# Side-chain preferences of an antibody Fv against a Caudoviricetes membrane-bound protein

The starting design is an antibody Fv whose loops lie across a hydrophobic patch and neighbouring basic residues of its target, a membrane-bound protein from Caudoviricetes. All structures and changes in binding described here come from computation, not measurement. Residues are numbered sequentially along each chain, and those of the antibody are marked VH or VL.

Target sequence: MRITVEVRNGGVTESGLSLVDRDGNRYHWITRRYSSPLFYLLDNEWLKVRLTVLEDGWGIKFARNVRVVK

Starting design: VH: EVQLLESGGGLVQPGGSLRLSCAASGFTFEDHFMSWVRQAPGKGLEWVSTIVAGIDRSYDAESVKGRFTISRDNSKNTLYLQMNSLRAEDTAVYYCAKQSNDDDDDDDDDYDEPWGQGTLVTVSS VL: QSALTQPRSVSGSPGQSVTISCTGTRSDVVRNSPFSWYQQHPGKAPKVIIYDVSKRPSGVPDRFSGSKSGNTASLTISGLQAEDEADYYCSAEPPRALLFGGGTKVTVL

The two are predicted to dock like this:
């Protein structure tokens, strides 16, 4: 499911970056590319993104095709 | 097609200043990280500085931190490098480079990250 | 000095294969980083020949291949040709940095 949401940096993970929306939903973005501004957000900085949500059998949300939108 | 053109190189005395420019075309400039990489005569490639897309952030190599400032003007599709307190060891060809903003899952058969031809900076008395 | 270590030079005869290694001096350098190889002929700008460890940009011959094992990336040039004589640099993009190896001169005998 493709959504548009504001996110903050939720912390670097072993496989990429955790993204947190304003409702506290956490999305695990698996990525090897550090050329995204989302890695460099300071505390309390937010960016609007469009992303594809995937959910595993345990209810863990993952992000794919993450795009910063204006 | 992506094109990058560096300019502003020249001869300058130690302690002097110089500003480099890189004119960009063929891609959405404001969406991409941009970098400066230099090569001293007969030496290898050395990263200088990178500017982030979408937020006001940049990162410098330790050898230039505090002396060089990377910046961009997205309305002019132009990357800049302000070089202050120049030293002989800053003598090099300076290249402008675009970084990809593709996601892991994107089809990337059209990978296109050329470098410019470079501009020579010579720091000498 | 460089966080990525390459041999200074390698050589081969036409038609043979050569392999250039690129080893991170810290275990985290190449673990999850994008990895690239650049070819540079004298007087020319560097040209990317391998990105994302093993992918070739359009127009790069398939005799250039890349791989990674552990903390070491490798570039292999099979079917070596005279025009392959150049300097080759590995590169990695860890957070907040762009790293280059010291370069490897490939000589065609």
């Amino acid at each position: 499911m493709r959504i548009t949401v504001e996110v903050r940096n939720g912390g670097v993970t072993e496989s990429g970056l955790s993204l947190v929306d304003r409702d506290g939903n956490r999305y695990h973005w698996i990525t090897r590319r550090y050329s995204s501004p989302l890695f460099y957000l300071l505390d309390n900085e937010w960016l609007k993104v469009r992303l594809t949500v995937l959910e595993d059998g345990w209810g863990i949300k993952f992000a794919r095709n993450v795009r910063v939108v204006k | 097609e992506v094109q990058l053109l560096e300019s502003g190189g020249g001869l300058v005395q130690p302690g002097g200043s110089l500003r480099l420019s890189c004119a960009a075309s063929g891609f959405t400039f404001e969406d991409h990280f941009m970098s400066w990489v230099r090569q001293a005569p007969g030496k290898g490639l050395e990263w200088v500085s990178t500017i982030v897309a979408g937020i006001d952030r940049s990162y410098d190599a330790e050898s230039v931190k505090g002396r060089f400032t990377i910046s961009r003007d997205n309305s002019k599709n132009t990357l800049y490098l302000q070089m202050n307190s120049l030293r002989a060891e800053d003598t090099a060809v300076y290249y402008c480079a675009k970084q990809s903003n593709d996601d892991d899952d994107d089809d990337d058969d059209d990978y296109d990250e050329p470098w410019g031809q470079g501009t020579l900076v010579t720091v000498s008395s | 000095q460089s966080a990525l270590t390459q041999p200074r030079s390698v050589s081969g005869s036409p038609g043979q294969s050569v392999t250039i290694s690129c080893t991170g001096t810290r275990s985290d350098v190449v673990r999850n980083s994008p990895f690239s190889w650049y070819q540079q002929h004298p007087g020319k700008a560097p040209k990317v020949i391998i990105y994302d460890v093993s992918k070739r940009p359009s127009g790069v011959p398939d005799r250039f291949s890349g791989s990674k094992s552990g903390n070491t990336a490798s570039l292999t040039i099979s079917g070596l040709q005279a025009e392959d004589e150049a300097d080759y640099y590995c590169s990695a993009e860890p957070p907040r940095a762009l790293l280059f190896g010291g370069g490897t001169k490939v000589t065609v005998l």

VH F33, V52, I55 and Y59 gather around target P37 and Y40, while VH R57 pairs with target E45. Acidic residues in CDR-H1 and CDR-H3 meet target K70, R64 and R67. The VL loops follow target R32, R33 and Y34 and also reach Y40.

## CDR-H1 and the surrounding loops

In the first round, VH E30Y/R57E is computed to be unfavorable against the starting design, which remains the reference, meaning the best design so far. VH E30 forms a salt bridge with target K70, and VH R57 bridges to target E45 while resting on L42. The variant cannot be placed with confidence. Removing these charge pairs and setting an acid near target E45 are plausible costs, although the mutations cannot be judged separately.

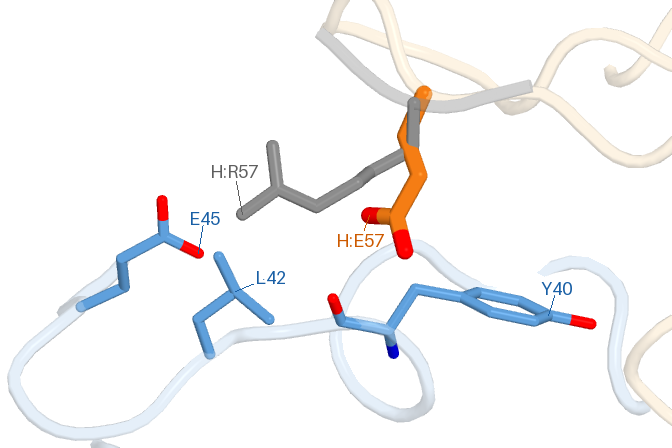
VH R57E, overlaid on the earlier pose near target Y40, L42 and E45, with the old side chain gray, the new one orange and target residues blue. In every panel, a dashed line is a polar contact in that particular model; the text counts only contacts that most of the models share.

VH D31E/Q99G is also inferior by the score. In the reference, VH D31 pairs with target K70, and VH Q99 only grazes target S35. Glutamate keeps the charge but lengthens its reach, and glycine may loosen the base of CDR-H3. With no reliable pose for the variant, either explanation is conjecture.

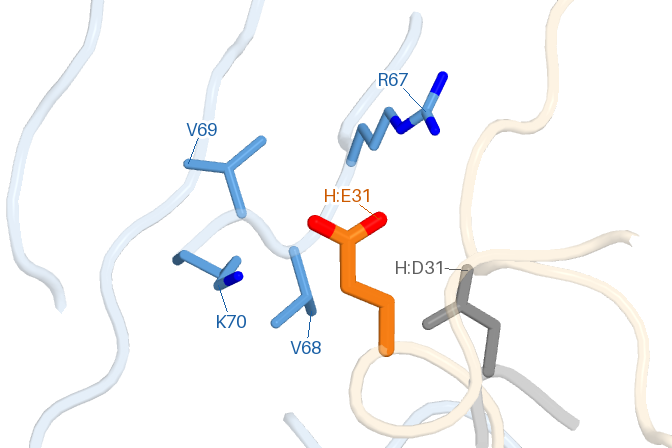
VH D31E beside target R67, V68, V69 and K70.

Combining VH Q99P with VL P34G gives an unfavorable computed change. VH Q99 has little contact to lose, whereas VL P34 lies against target R32. Adding a proline to one loop and removing one from another could reshape both, but the modelled placement is too uncertain to show this.

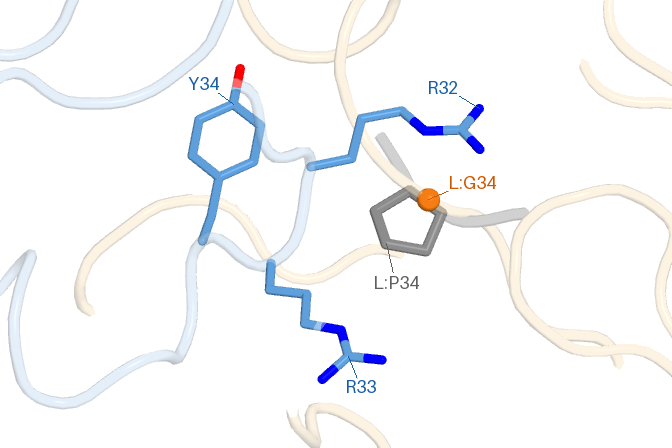
VL P34G beside target R32, R33 and Y34.

VH F33N with VL N32F scores as inferior to the reference. The ring of VH F33 covers target S35, S36, P37 and Y40, while VL N32 merely brushes target E14, R32 and Y34. A small polar asparagine would probably replace that ring poorly, though the pose is again unresolved and the VL mutation may contribute.

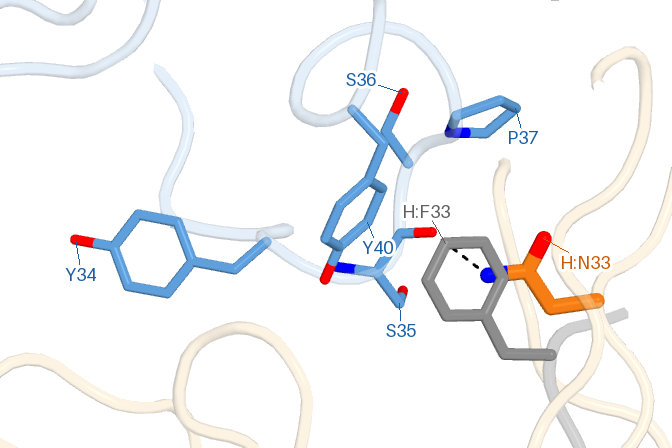
VH F33N among target Y34, S35, S36, P37 and Y40.

## CDR-H3, CDR-H2 and the VL edge

VH D106W is computed to be about neutral, so the starting design stays the reference. The aspartate's salt bridge with target R67 gives way to a glancing contact from tryptophan, and VL P34 gains packing against target R33. This particular charge pair seems dispensable, perhaps because the loop has many other aspartates.

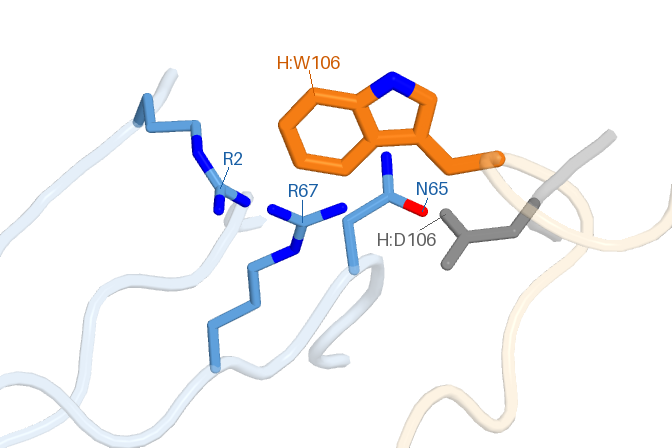
VH D106W near target R2, N65 and R67.

VH G54Y/D103Y is superior by the score and becomes the reference. Where glycine makes no lasting contact, VH Y54 lies against target V68. At VH 103, packing on target N65 is exchanged for packing on target R33 and a backbone hydrogen bond to it. Both rings plausibly bury more surface, but this round cannot divide the credit.

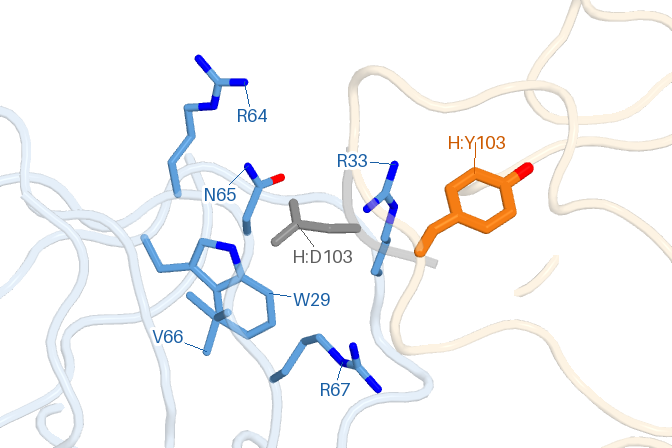
VH D103Y with target W29, R33 and R64 through R67.

The next mutation, VL P94L, is computed to be favorable and is carried forward. Proline and leucine alike only skim target Y34, so direct contact does not explain the gain. Elsewhere, VH Y103 now lies against target W29 and S35 and hydrogen-bonds to the S35 backbone. The effect may be indirect, with an altered CDR-L3 letting CDR-H3 settle differently.

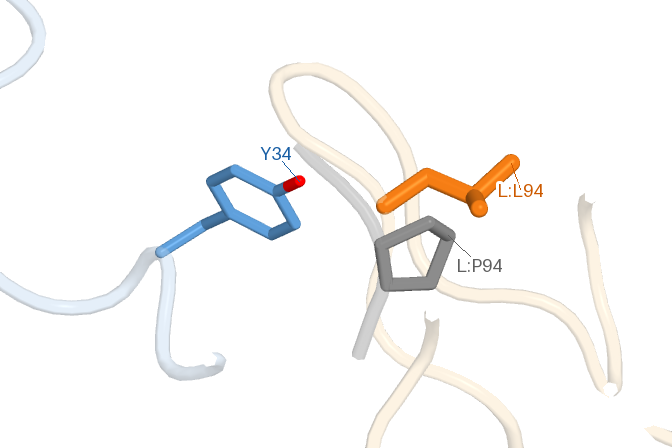
VL P94L beside target Y34.

VH Y54G together with VL L94K is inferior by the score and is set aside. Glycine gives up the tyrosine's packing on target V68 and K70, while lysine stays as marginal to target Y34 as leucine. Salt bridges from VH E113 and VL E93 to target R33 disappear, as does the VH S100 backbone bond to target S35. New hydrogen bonds from VL to target E14 and S35 apparently do not compensate, and either mutation could be responsible.

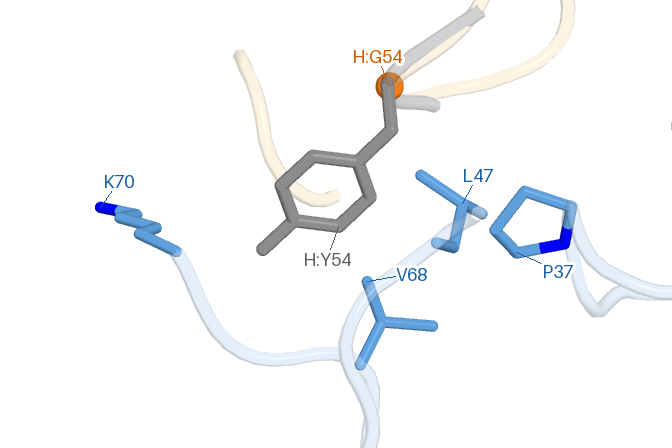
VH Y54G near target P37, L47, V68 and K70.

VL N32G leaves the score essentially unchanged and is not kept. Neither residue holds a steady contact with the target in this background. Although VL E93 loses a hydrogen bond to the backbone of target S35, the asparagine side chain appears to contribute little.

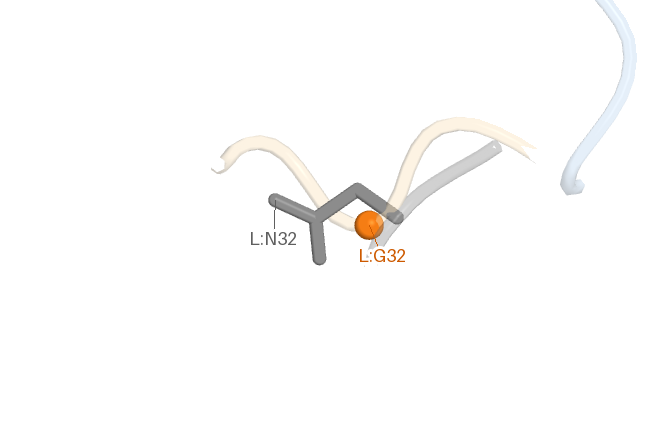
VL N32G, with no target residue near enough to be drawn.

## CDR-H3 between target R33 and R67

VH D102H is computed to be favorable and joins the reference. The aspartate only brushes target R33 and R67, whereas histidine makes a backbone hydrogen bond to R33. Further along, VH D106 gains packing on target R64 and VH D108 hydrogen-bonds to target N65, although some CDR-H2 packing and the VL E93 salt bridge to target R33 are lost. The benefit may lie in how the whole loop sits.

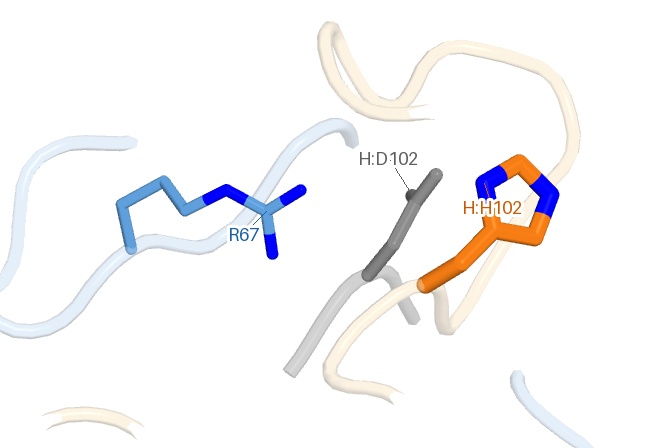
VH D102H beside target R67.

At the adjacent position, VH N101D is inferior by the score. Both residues make a backbone hydrogen bond to target R67. VH H102 now engages that arginine too, but VH D109 loses its salt bridge to it and VH D108 its bonds to target N65. Another negative charge may disturb an already acidic loop, even beside a basic partner.

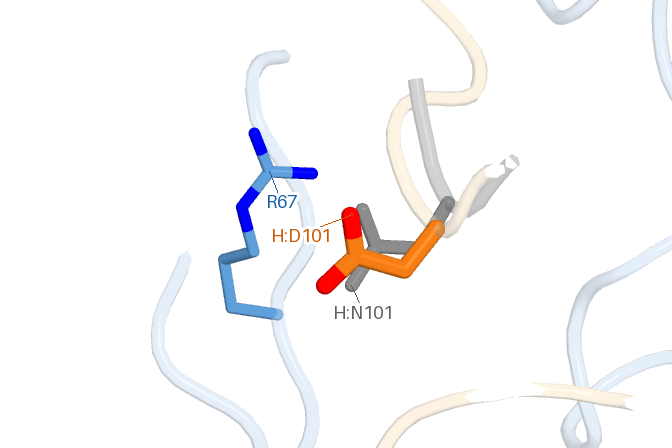
VH N101D beside target R67.

## The hydrophobic patch and the loop around target S35

VH I55R is computed to be strongly unfavorable. Isoleucine fits against target P37, Y40 and L41. Arginine retains L41 and adds packing on target L47, a salt bridge to E45 and a hydrogen bond to the W46 backbone, but it leaves P37 and Y40. VH V52 also loses target P37, suggesting that compact nonpolar cover here is worth more than the new polar contacts.

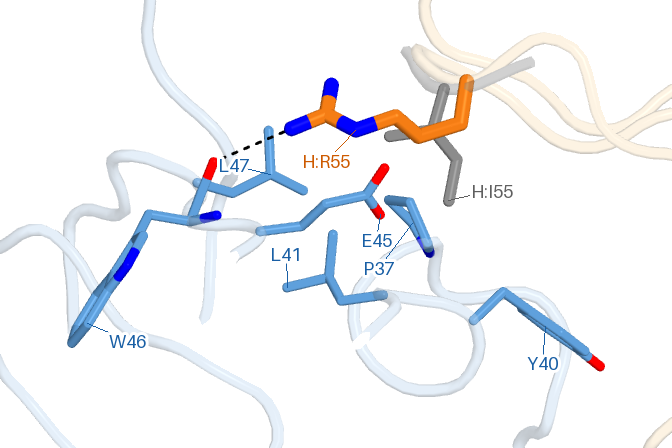
VH I55R among target P37, Y40, L41, E45, W46 and L47.

The reversion VH Y103D is far inferior by the score. In the reference, tyrosine rests on target W29, S35 and S36, with hydrogen bonds to T31 and the S35 backbone. Aspartate turns to target N65 instead, and neighbouring CDR-H3 residues lose bonds to target S35, W29 and R64. This isolates the value of VH Y103, which seems both to fill its own site and to steady the loop.

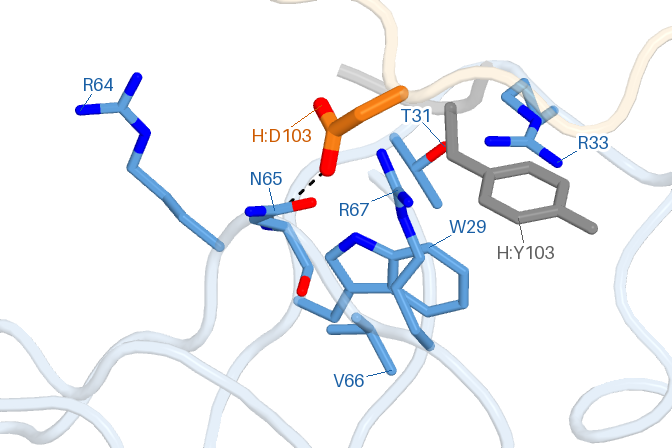
VH Y103D with target W29, T31, R33 and R64 through R67.

VL E93I likewise produces a large unfavorable change in predicted binding. Glutamate lies against target Y34 and hydrogen-bonds to the backbone of Y34 and S35. Isoleucine, whose side chain cannot form such bonds, scarcely reaches either. VH Y103 and D104 also lose hydrogen bonds, so the glutamate probably supports the fit of both chains.

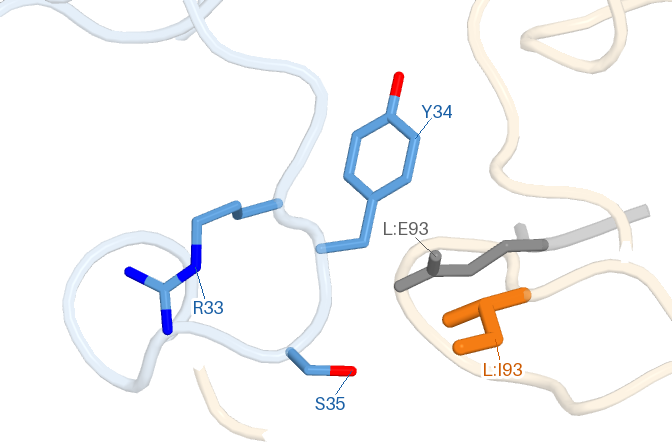
VL E93I beside target R33, Y34 and S35.

Restoring proline with VL L94P is computed to be unfavorable. Contact with target Y34 remains faint, but neighbouring VL E93 loses its packing there and its bonds to the target backbone. The constrained proline backbone may keep that glutamate from its preferred position, which would fit the earlier gain from leucine.

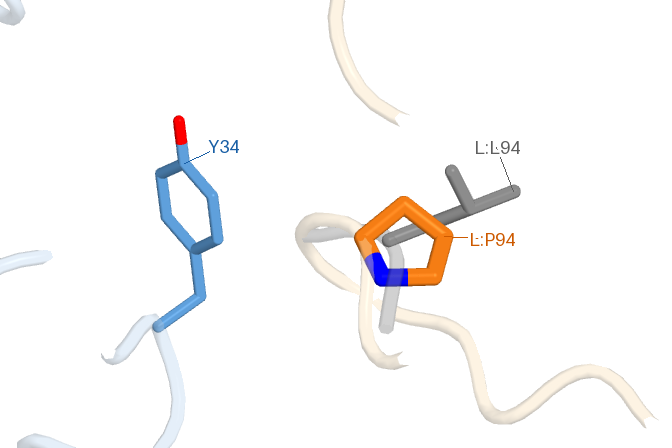
VL L94P beside target Y34.

VH Y54V is inferior by the score, and the tyrosine is retained. Valine touches target P37 and L47 as well as V68, where the tyrosine rests, so the local contacts do not explain the result. The loss of a backbone hydrogen bond from VH D108 to target N65 may play a part.

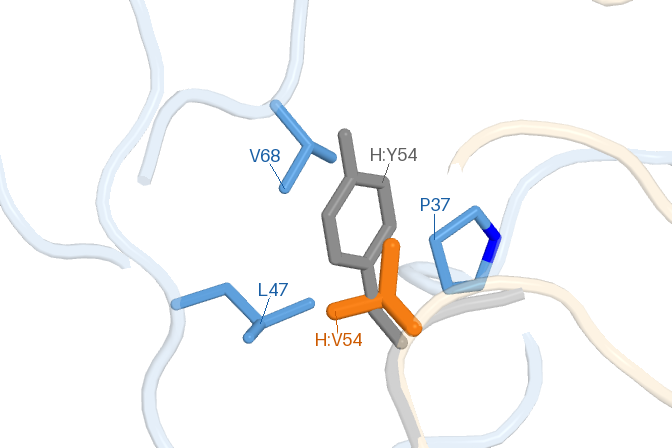
VH Y54V near target P37, L47 and V68.

## The interface as a whole

The best design carries VH G54Y/D102H/D103Y and VL P94L. It is far superior to the starting design by the score, and its interface is predicted with confidence.

Final design: VH: EVQLLESGGGLVQPGGSLRLSCAASGFTFEDHFMSWVRQAPGKGLEWVSTIVAYIDRSYDAESVKGRFTISRDNSKNTLYLQMNSLRAEDTAVYYCAKQSNHYDDDDDDDYDEPWGQGTLVTVSS VL: QSALTQPRSVSGSPGQSVTISCTGTRSDVVRNSPFSWYQQHPGKAPKVIIYDVSKRPSGVPDRFSGSKSGNTASLTISGLQAEDEADYYCSAELPRALLFGGGTKVTVL

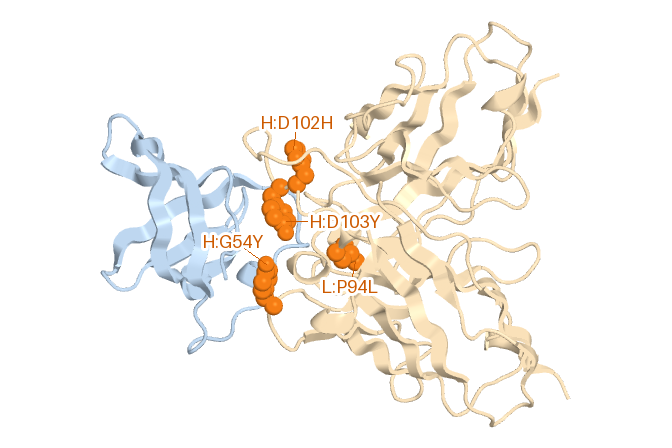
The final complex, with the target pale blue, the binder pale orange and side chains that differ from the start as orange spheres.

The predictions favor a binder that covers target P37, Y40 and L41 with nonpolar side chains and makes hydrogen bonds to the backbone around target Y34 and S35. The strongest evidence supports a hydrophobic isoleucine at VH 55, an aromatic tyrosine at VH 103 against target W29 and S35, and a hydrogen-bond-accepting glutamate at VL 93. Tyrosine is also preferred to valine at VH 54, histidine to aspartate at VH 102, and leucine to proline at VL 94.

Around this core, the acidic stretch of CDR-H3 meets target R64 and R67, while VH E113 and VL D52 pair with target R33. The ring of VH F33 and the charges of VH E30 and R57 seem worth keeping, though each is tested only alongside another mutation.

The predictions disfavor aspartate at VH 101, 102 or 103 despite the nearby target arginines, and likewise arginine at VH 55, isoleucine at VL 93 and proline at VL 94. Added contacts do not by themselves improve computed binding, particularly when they displace the nonpolar packing on target P37 or disturb the hydrogen bonds that seat CDR-H3.